Substitutions in a minibinder against a PRD domain-containing protein

A tryptophan, with arginines close by on the same helix, marks the binding site on this PRD domain-containing protein from Lactobacillaceae. The site also takes in several leucines and an acidic loop. The binder is a helical miniprotein of 91 residues. All structures and effects described here come from computation, and none has been measured at the bench.

Target sequence: MKITKLIAGIVDIVQYQYGLTLDVESFNYTRFIGHLRAFMVQRLSNAHPYGAELDGELLALMEQKYPQAAVTVTRIDNFLQTKMGWTLNPDDRVYLILHVWRVTHRQEQ

Starting binder: NPYLDRQVSELREDIDLLLFIADVFRKPAPPEKKLKRSQFLFDLADYIAAEAEQYRDSGNPAFREIIAYLKAFMRRAERGIARAERAIAAQ

Modelled complex:
Amino acid sequence: MKITKLIAGIVDIVQYQYGLTLDVESFNYTRFIGHLRAFMVQRLSNAHPYGAELDGELLALMEQKYPQAAVTVTRIDNFLQTKMGWTLNPDDRVYLILHVWRVTHRQEQ
Amino acid sequence: NPYLDRQVSELREDIDLLLFIADVFRKPAPPEKKLKRSQFLFDLADYIAAEAEQYRDSGNPAFREIIAYLKAFMRRAERGIARAERAIAAQ
């Protein structure tokens, strides 16, 4: 499956979960797409360091702080598992929670 | 300018989050984990600084202050990376 189609699927999940349409011309949207692409290129290249992970306690605190973003990232994880057999590690989830929250809460009215 | 004031406020929230995470990362840890923590802090600070850079010349001085703060934070994170790398090498 091509990276572009995976990104489109993730954007659909975010829009569905928040009941909103992301502004594709916004800076926040462009940064979000850039981070998604970097994440996928890293996973496809299999070049990522695989040693010590961040504390699981940080992930739990981020999930408590941004619960809607955390639920959205869980749905993204399920989507990626289904399409690519990928599973997000705690570091990936922390980064994605942050970026989902930023792109949804800072969209201009 | 209310739009620029909002952007300053949002960047300051990002810095509060960065400091919250840095505080969590003060817990004792093996040097491999300390390396990952410092790398994460560097990357997050760099991301926030890149967003602030868009407003550097906006006429609101807070953006340059935020950028300078984040650059100093990044230099500290780089020193943390170097310390962790030396500790790993000494094992």

Each round makes substitutions in the template, the best binder so far, and is judged against it.

Round 1 tests E13K in the binder's first helix, where E13 forms a salt bridge with target R106. The substitution is predicted to make the design bind far better, and it enters the template. K13 has no lasting contact, but hydrogen bonds appear from binder E10 to target H105 and from binder D43 to target Y95. The contacts at position 13 do not explain the gain, which may be indirect.

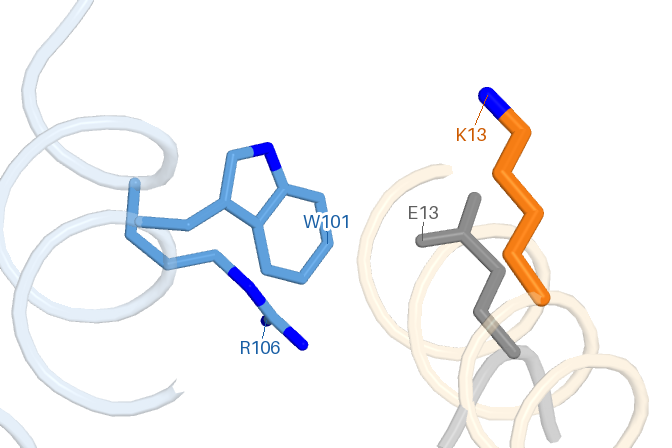
E13K near target W101 and R106, with the old side chain gray, the new one orange and target residues blue. Here and below, any dashes link polar atoms that lie close in one sampled model; the text follows the consensus of the predictions, so the two can differ.

Round 2 pairs I21Y with R37L. Binder I21 rests on target L58, and R37, in the second helix, forms a salt bridge with target D55. With both in place, modelled binding is far weaker than for the template, which stands. The binder cannot be placed reliably, so there are no new contacts to read. Crowding by tyrosine and loss of the charge pair are both plausible causes.

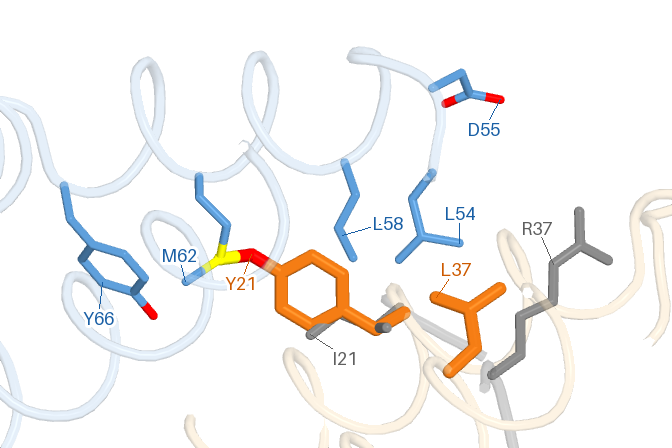
I21Y and R37L with target L54, D55, L58, M62 and Y66.

Round 3 tries A50W, at a second-helix alanine that lies against target F27. It renders the binder far less potent in the prediction and is dropped. The tryptophan meets target R31 instead, and contacts rearrange as far away as the first helix. The space beside F27 probably cannot take so large a ring.

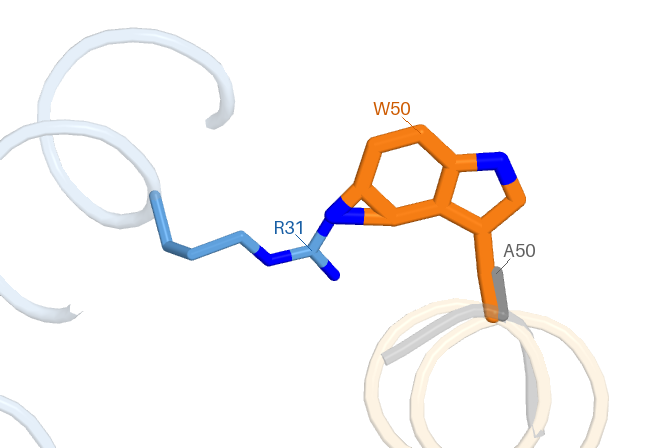
A50W with target R31, the old binder overlaid on the new pose.

Round 4 combines L11E and F40L. Binder L11 grazes target R106, while F40 sits against target L54, V94 and Y95. Together the substitutions strongly disfavor computed binding, and neither is kept. E11 gains a salt bridge to R106, but L40 only skims the hydrophobic patch. Lost aromatic packing is the likelier cause, though the two effects are not separated.

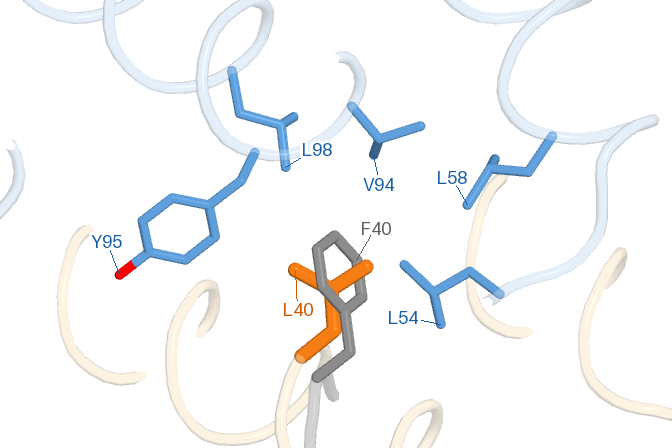
F40L with target L54, L58, V94, Y95 and L98.

Round 5 makes K33I and Y47K. Binder K33 brushes the target's acidic loop, and Y47 contacts target F27, R31, H99 and R102 while hydrogen bonding to N28. The pair is expected to make the design bind far worse, so the template is unchanged. I33 settles on target A52, and K47 on target H35 and H99. A positive charge near R31 and R102 may be repelled, although I33 could share the blame.

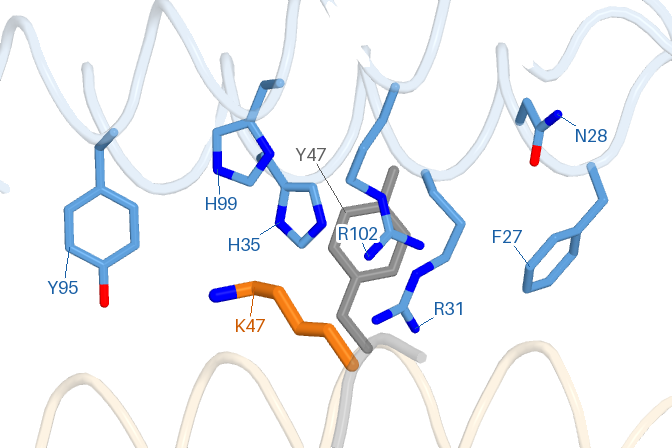
Y47K with target F27, N28, R31, H35, H99 and R102.

Round 6 tests L17M, at a first-helix leucine touching target K65. With methionine in place, predicted binding is much weaker than for the template, and leucine stays. M17 reaches target Y66, L98 and W101, but the binder shifts, and its F40 and D43 lose hold of target Y95. The longer side chain may win local contacts at the expense of the overall fit.

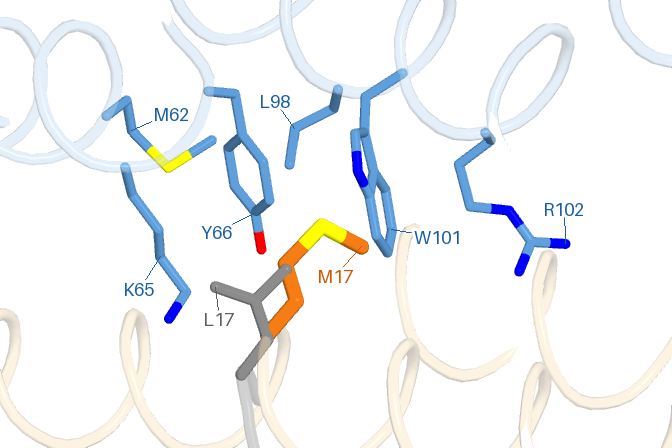
L17M with target M62, K65, Y66, L98, W101 and R102.

Round 7 joins F25W and E32G. Binder F25 covers target L54, D55 and L58, whereas E32 scarcely reaches target A52. The pair renders the binder less potent in the model and is set aside. W25 keeps both leucine contacts and hydrogen bonds to D55, and G32 remains peripheral, so the contacts offer no clear explanation. Glycine may loosen the second helix, or the larger ring may fit less well.

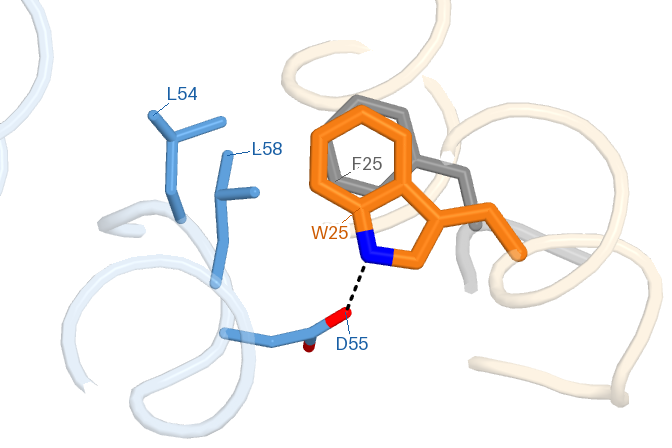
F25W with target L54, D55 and L58.

Round 8 introduces E10Y and Y47D. Binder E10 hydrogen bonds to target H105 and touches R106, and Y47 still lies among target F27, N28, R31, H99 and R102. These substitutions within the binding region favor predicted binding, and both enter the template. Y10 lies against H105 and R106 and hydrogen bonds to the R106 backbone. D47 forms salt bridges with R31 and R102 and a hydrogen bond with target H35. An acid plausibly suits this basic patch, consistent with the lysine result in round 5, but neither round isolates position 47.

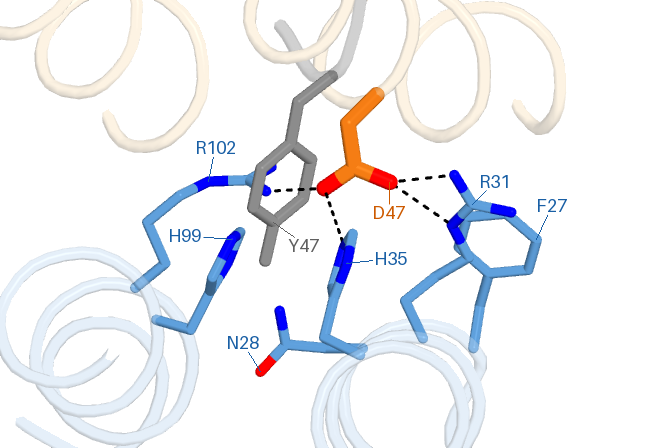
Y47D with target F27, N28, R31, H35, H99 and R102.

Round 9 tries K33Q, at a lysine that now leans on target E53. It makes the design bind better by computation and is carried forward. Q33 nestles against target E53 and L54 and hydrogen bonds to their backbone, and binder R37 also gains a bond to the L54 backbone. A neutral amide seems well matched to the loop's exposed main chain, which the isoleucine side chain of round 5 could not hydrogen bond to.

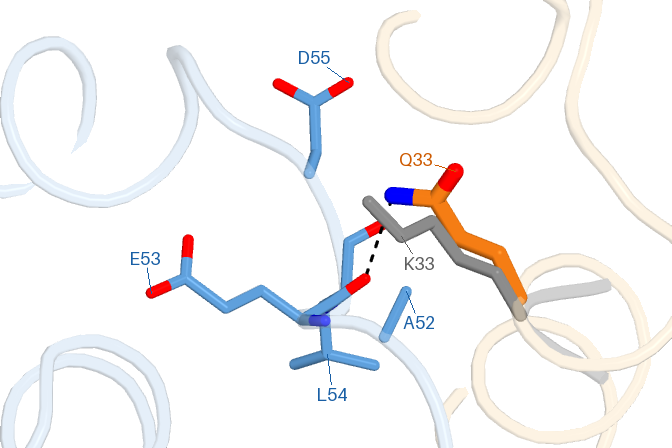
K33Q with target A52, E53, L54 and D55.

Round 10 tests F25L, replacing the ring that covers target L54, D55 and L58. With leucine in place, modelled binding is about the same as for the template, which keeps F25. L25 holds L54 and D55 but no longer reaches L58. A medium-sized hydrophobic side chain appears sufficient here.

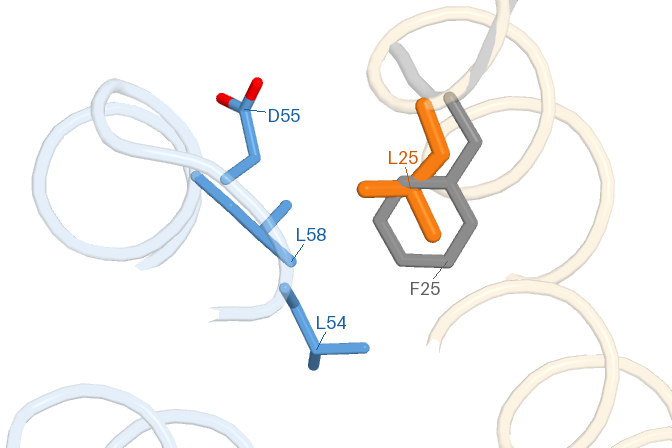
F25L with target L54, D55 and L58.

Round 11 makes Y10Q, where the tyrosine rests on target R106 and bonds to its backbone. The substitution renders the binder neither more nor less potent in the prediction, and Y10 stays. Q10 makes the same backbone bond and touches target H105 and R106, suggesting that the aromatic ring is dispensable.

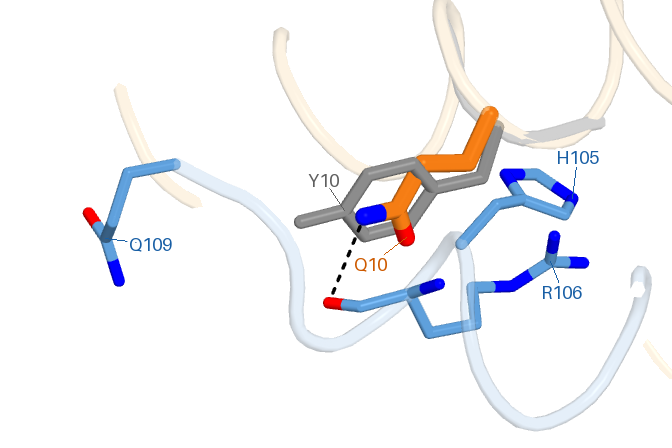
Y10Q with target H105, R106 and Q109.

Round 12 combines F25G and K36F. Binder F25 contacts target L54, D55 and L58, while K36 lies along L54 and forms a salt bridge with target D91. The two substitutions strongly disfavor computed binding and are dropped. G25 makes no persistent contact, and F36 touches target E53, L54 and D91 without the charge pairing. Both the missing hydrophobic side chain and the missing salt bridge probably matter.

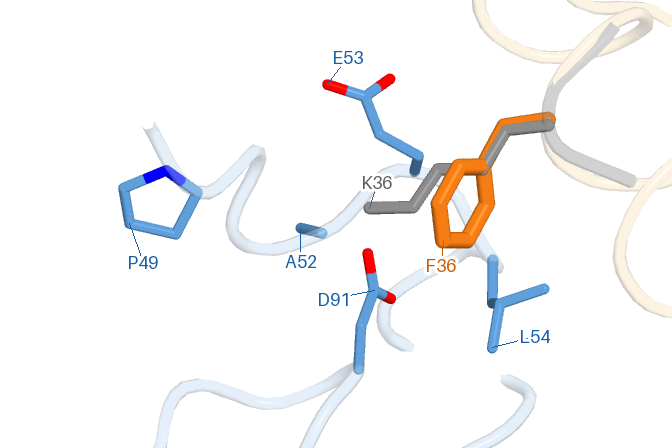
K36F with target P49, A52, E53, L54 and D91.

Round 13 tries L11M, at a leucine in only glancing contact with target R106. The design is predicted to bind no differently, and the template stands. M11 finds no regular partner, as might be expected at the edge of the interface.

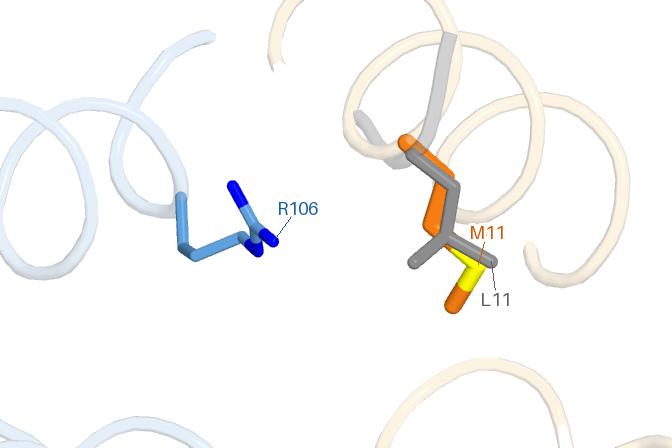
L11M with target R106.

Round 14 takes K36F alone, replacing the lysine that engages target L54 and D91. With it in place, expected binding is weaker than for the template, so K36 remains. F36 only brushes target Y50, A52 and D91, which points to a useful role for the salt bridge. The loss is smaller than in round 12, implying that F25G carries a cost of its own there.

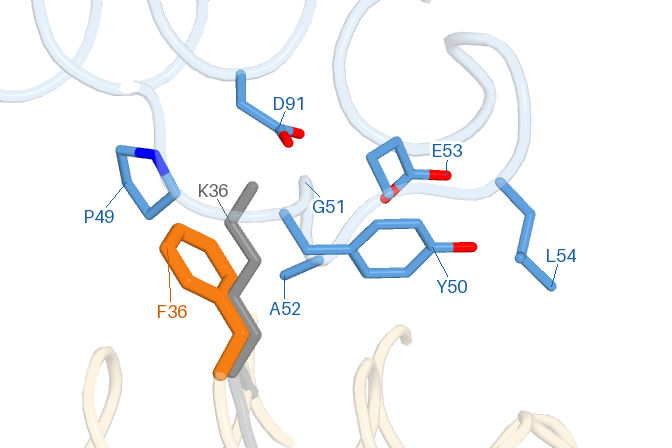
K36F with target P49, Y50, G51, A52, E53, L54 and D91.

Round 15 pairs I21Q with K36D, changing the binder's contacts with target L58 and with target L54 and D91, respectively. The pair renders the binder far less potent in the model and is not kept. The binder moves: Q21 bonds to the backbone of target E53 and D55, D36 bonds to target H35, and binder L17 leaves target M62 and L98. Repulsion between D36 and D91, a polar group beside L58, or both could drive the displacement.

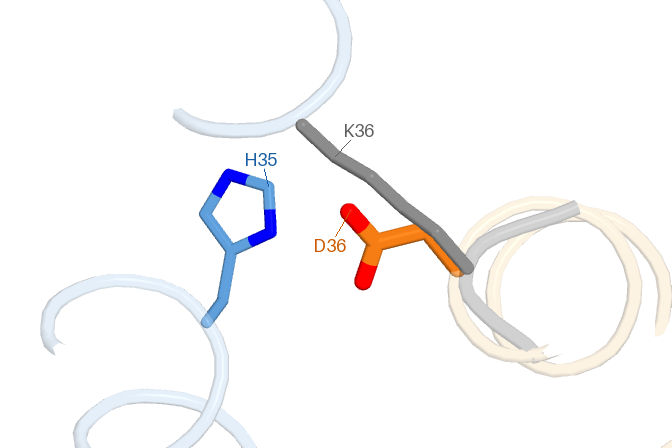
K36D with target H35, the old binder overlaid on the new pose.

Round 16 tests E78R in the binder's third helix, where the glutamate has no stable target contact. The substitution has a neutral influence on predicted binding, and the template is retained. R78 also finds no partner, probably because it lies too far from the target.

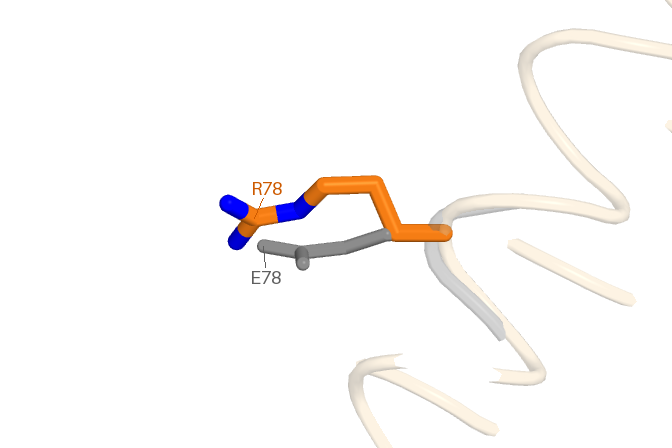
E78R, with no target residue near enough to draw.

The best design overall is the template from round 9. It carries E10Y, E13K, K33Q and Y47D, has a confidently modelled interface, and is predicted to bind far better than the starting binder.

Final binder: NPYLDRQVSYLRKDIDLLLFIADVFRKPAPPEQKLKRSQFLFDLADDIAAEAEQYRDSGNPAFREIIAYLKAFMRRAERGIARAERAIAAQ

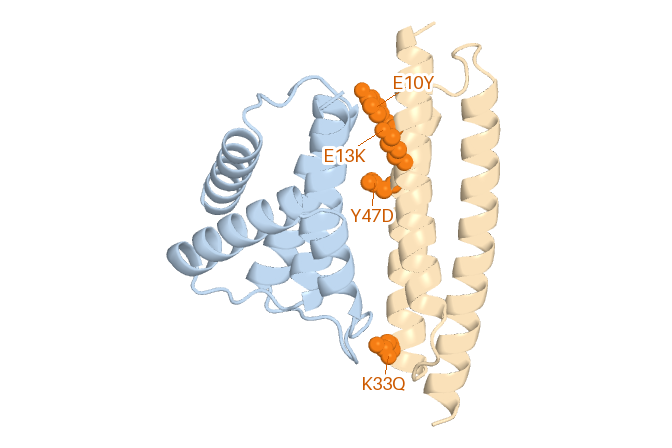
The whole final complex, with the target pale blue, the binder pale orange and side chains that differ from the start as orange spheres.

For this target, the predictions favor a hydrophobic center on the binder's first two helices. Binder L17, F20, I21, V24, F25, F40 and L44 cover a surface that includes target L54, L58, L61, M62, L98 and W101. Position 17 prefers leucine to methionine, and position 25 accepts phenylalanine or leucine. I21 and F40 look worth keeping, though that evidence comes from paired substitutions.

Around this center, the predictions favor matched polar groups. Acids at binder positions 14, 47 and 51 meet the cluster of target R31, R102 and R106. Binder K27, K36 and R37 meet the target acids D55, E57 and D91, and glutamine at position 33 bonds to the loop backbone. Tyrosine or glutamine serves at position 10, and lysine is preferred to glutamate at position 13, for unclear reasons.

The models argue against a bulky ring at binder position 50, glycine at 25 and giving up the lysine at 36, and more tentatively against a positive charge at 47. They also caution against judging a substitution by its new contacts alone, since several variants gain a local interaction while predicted binding falls.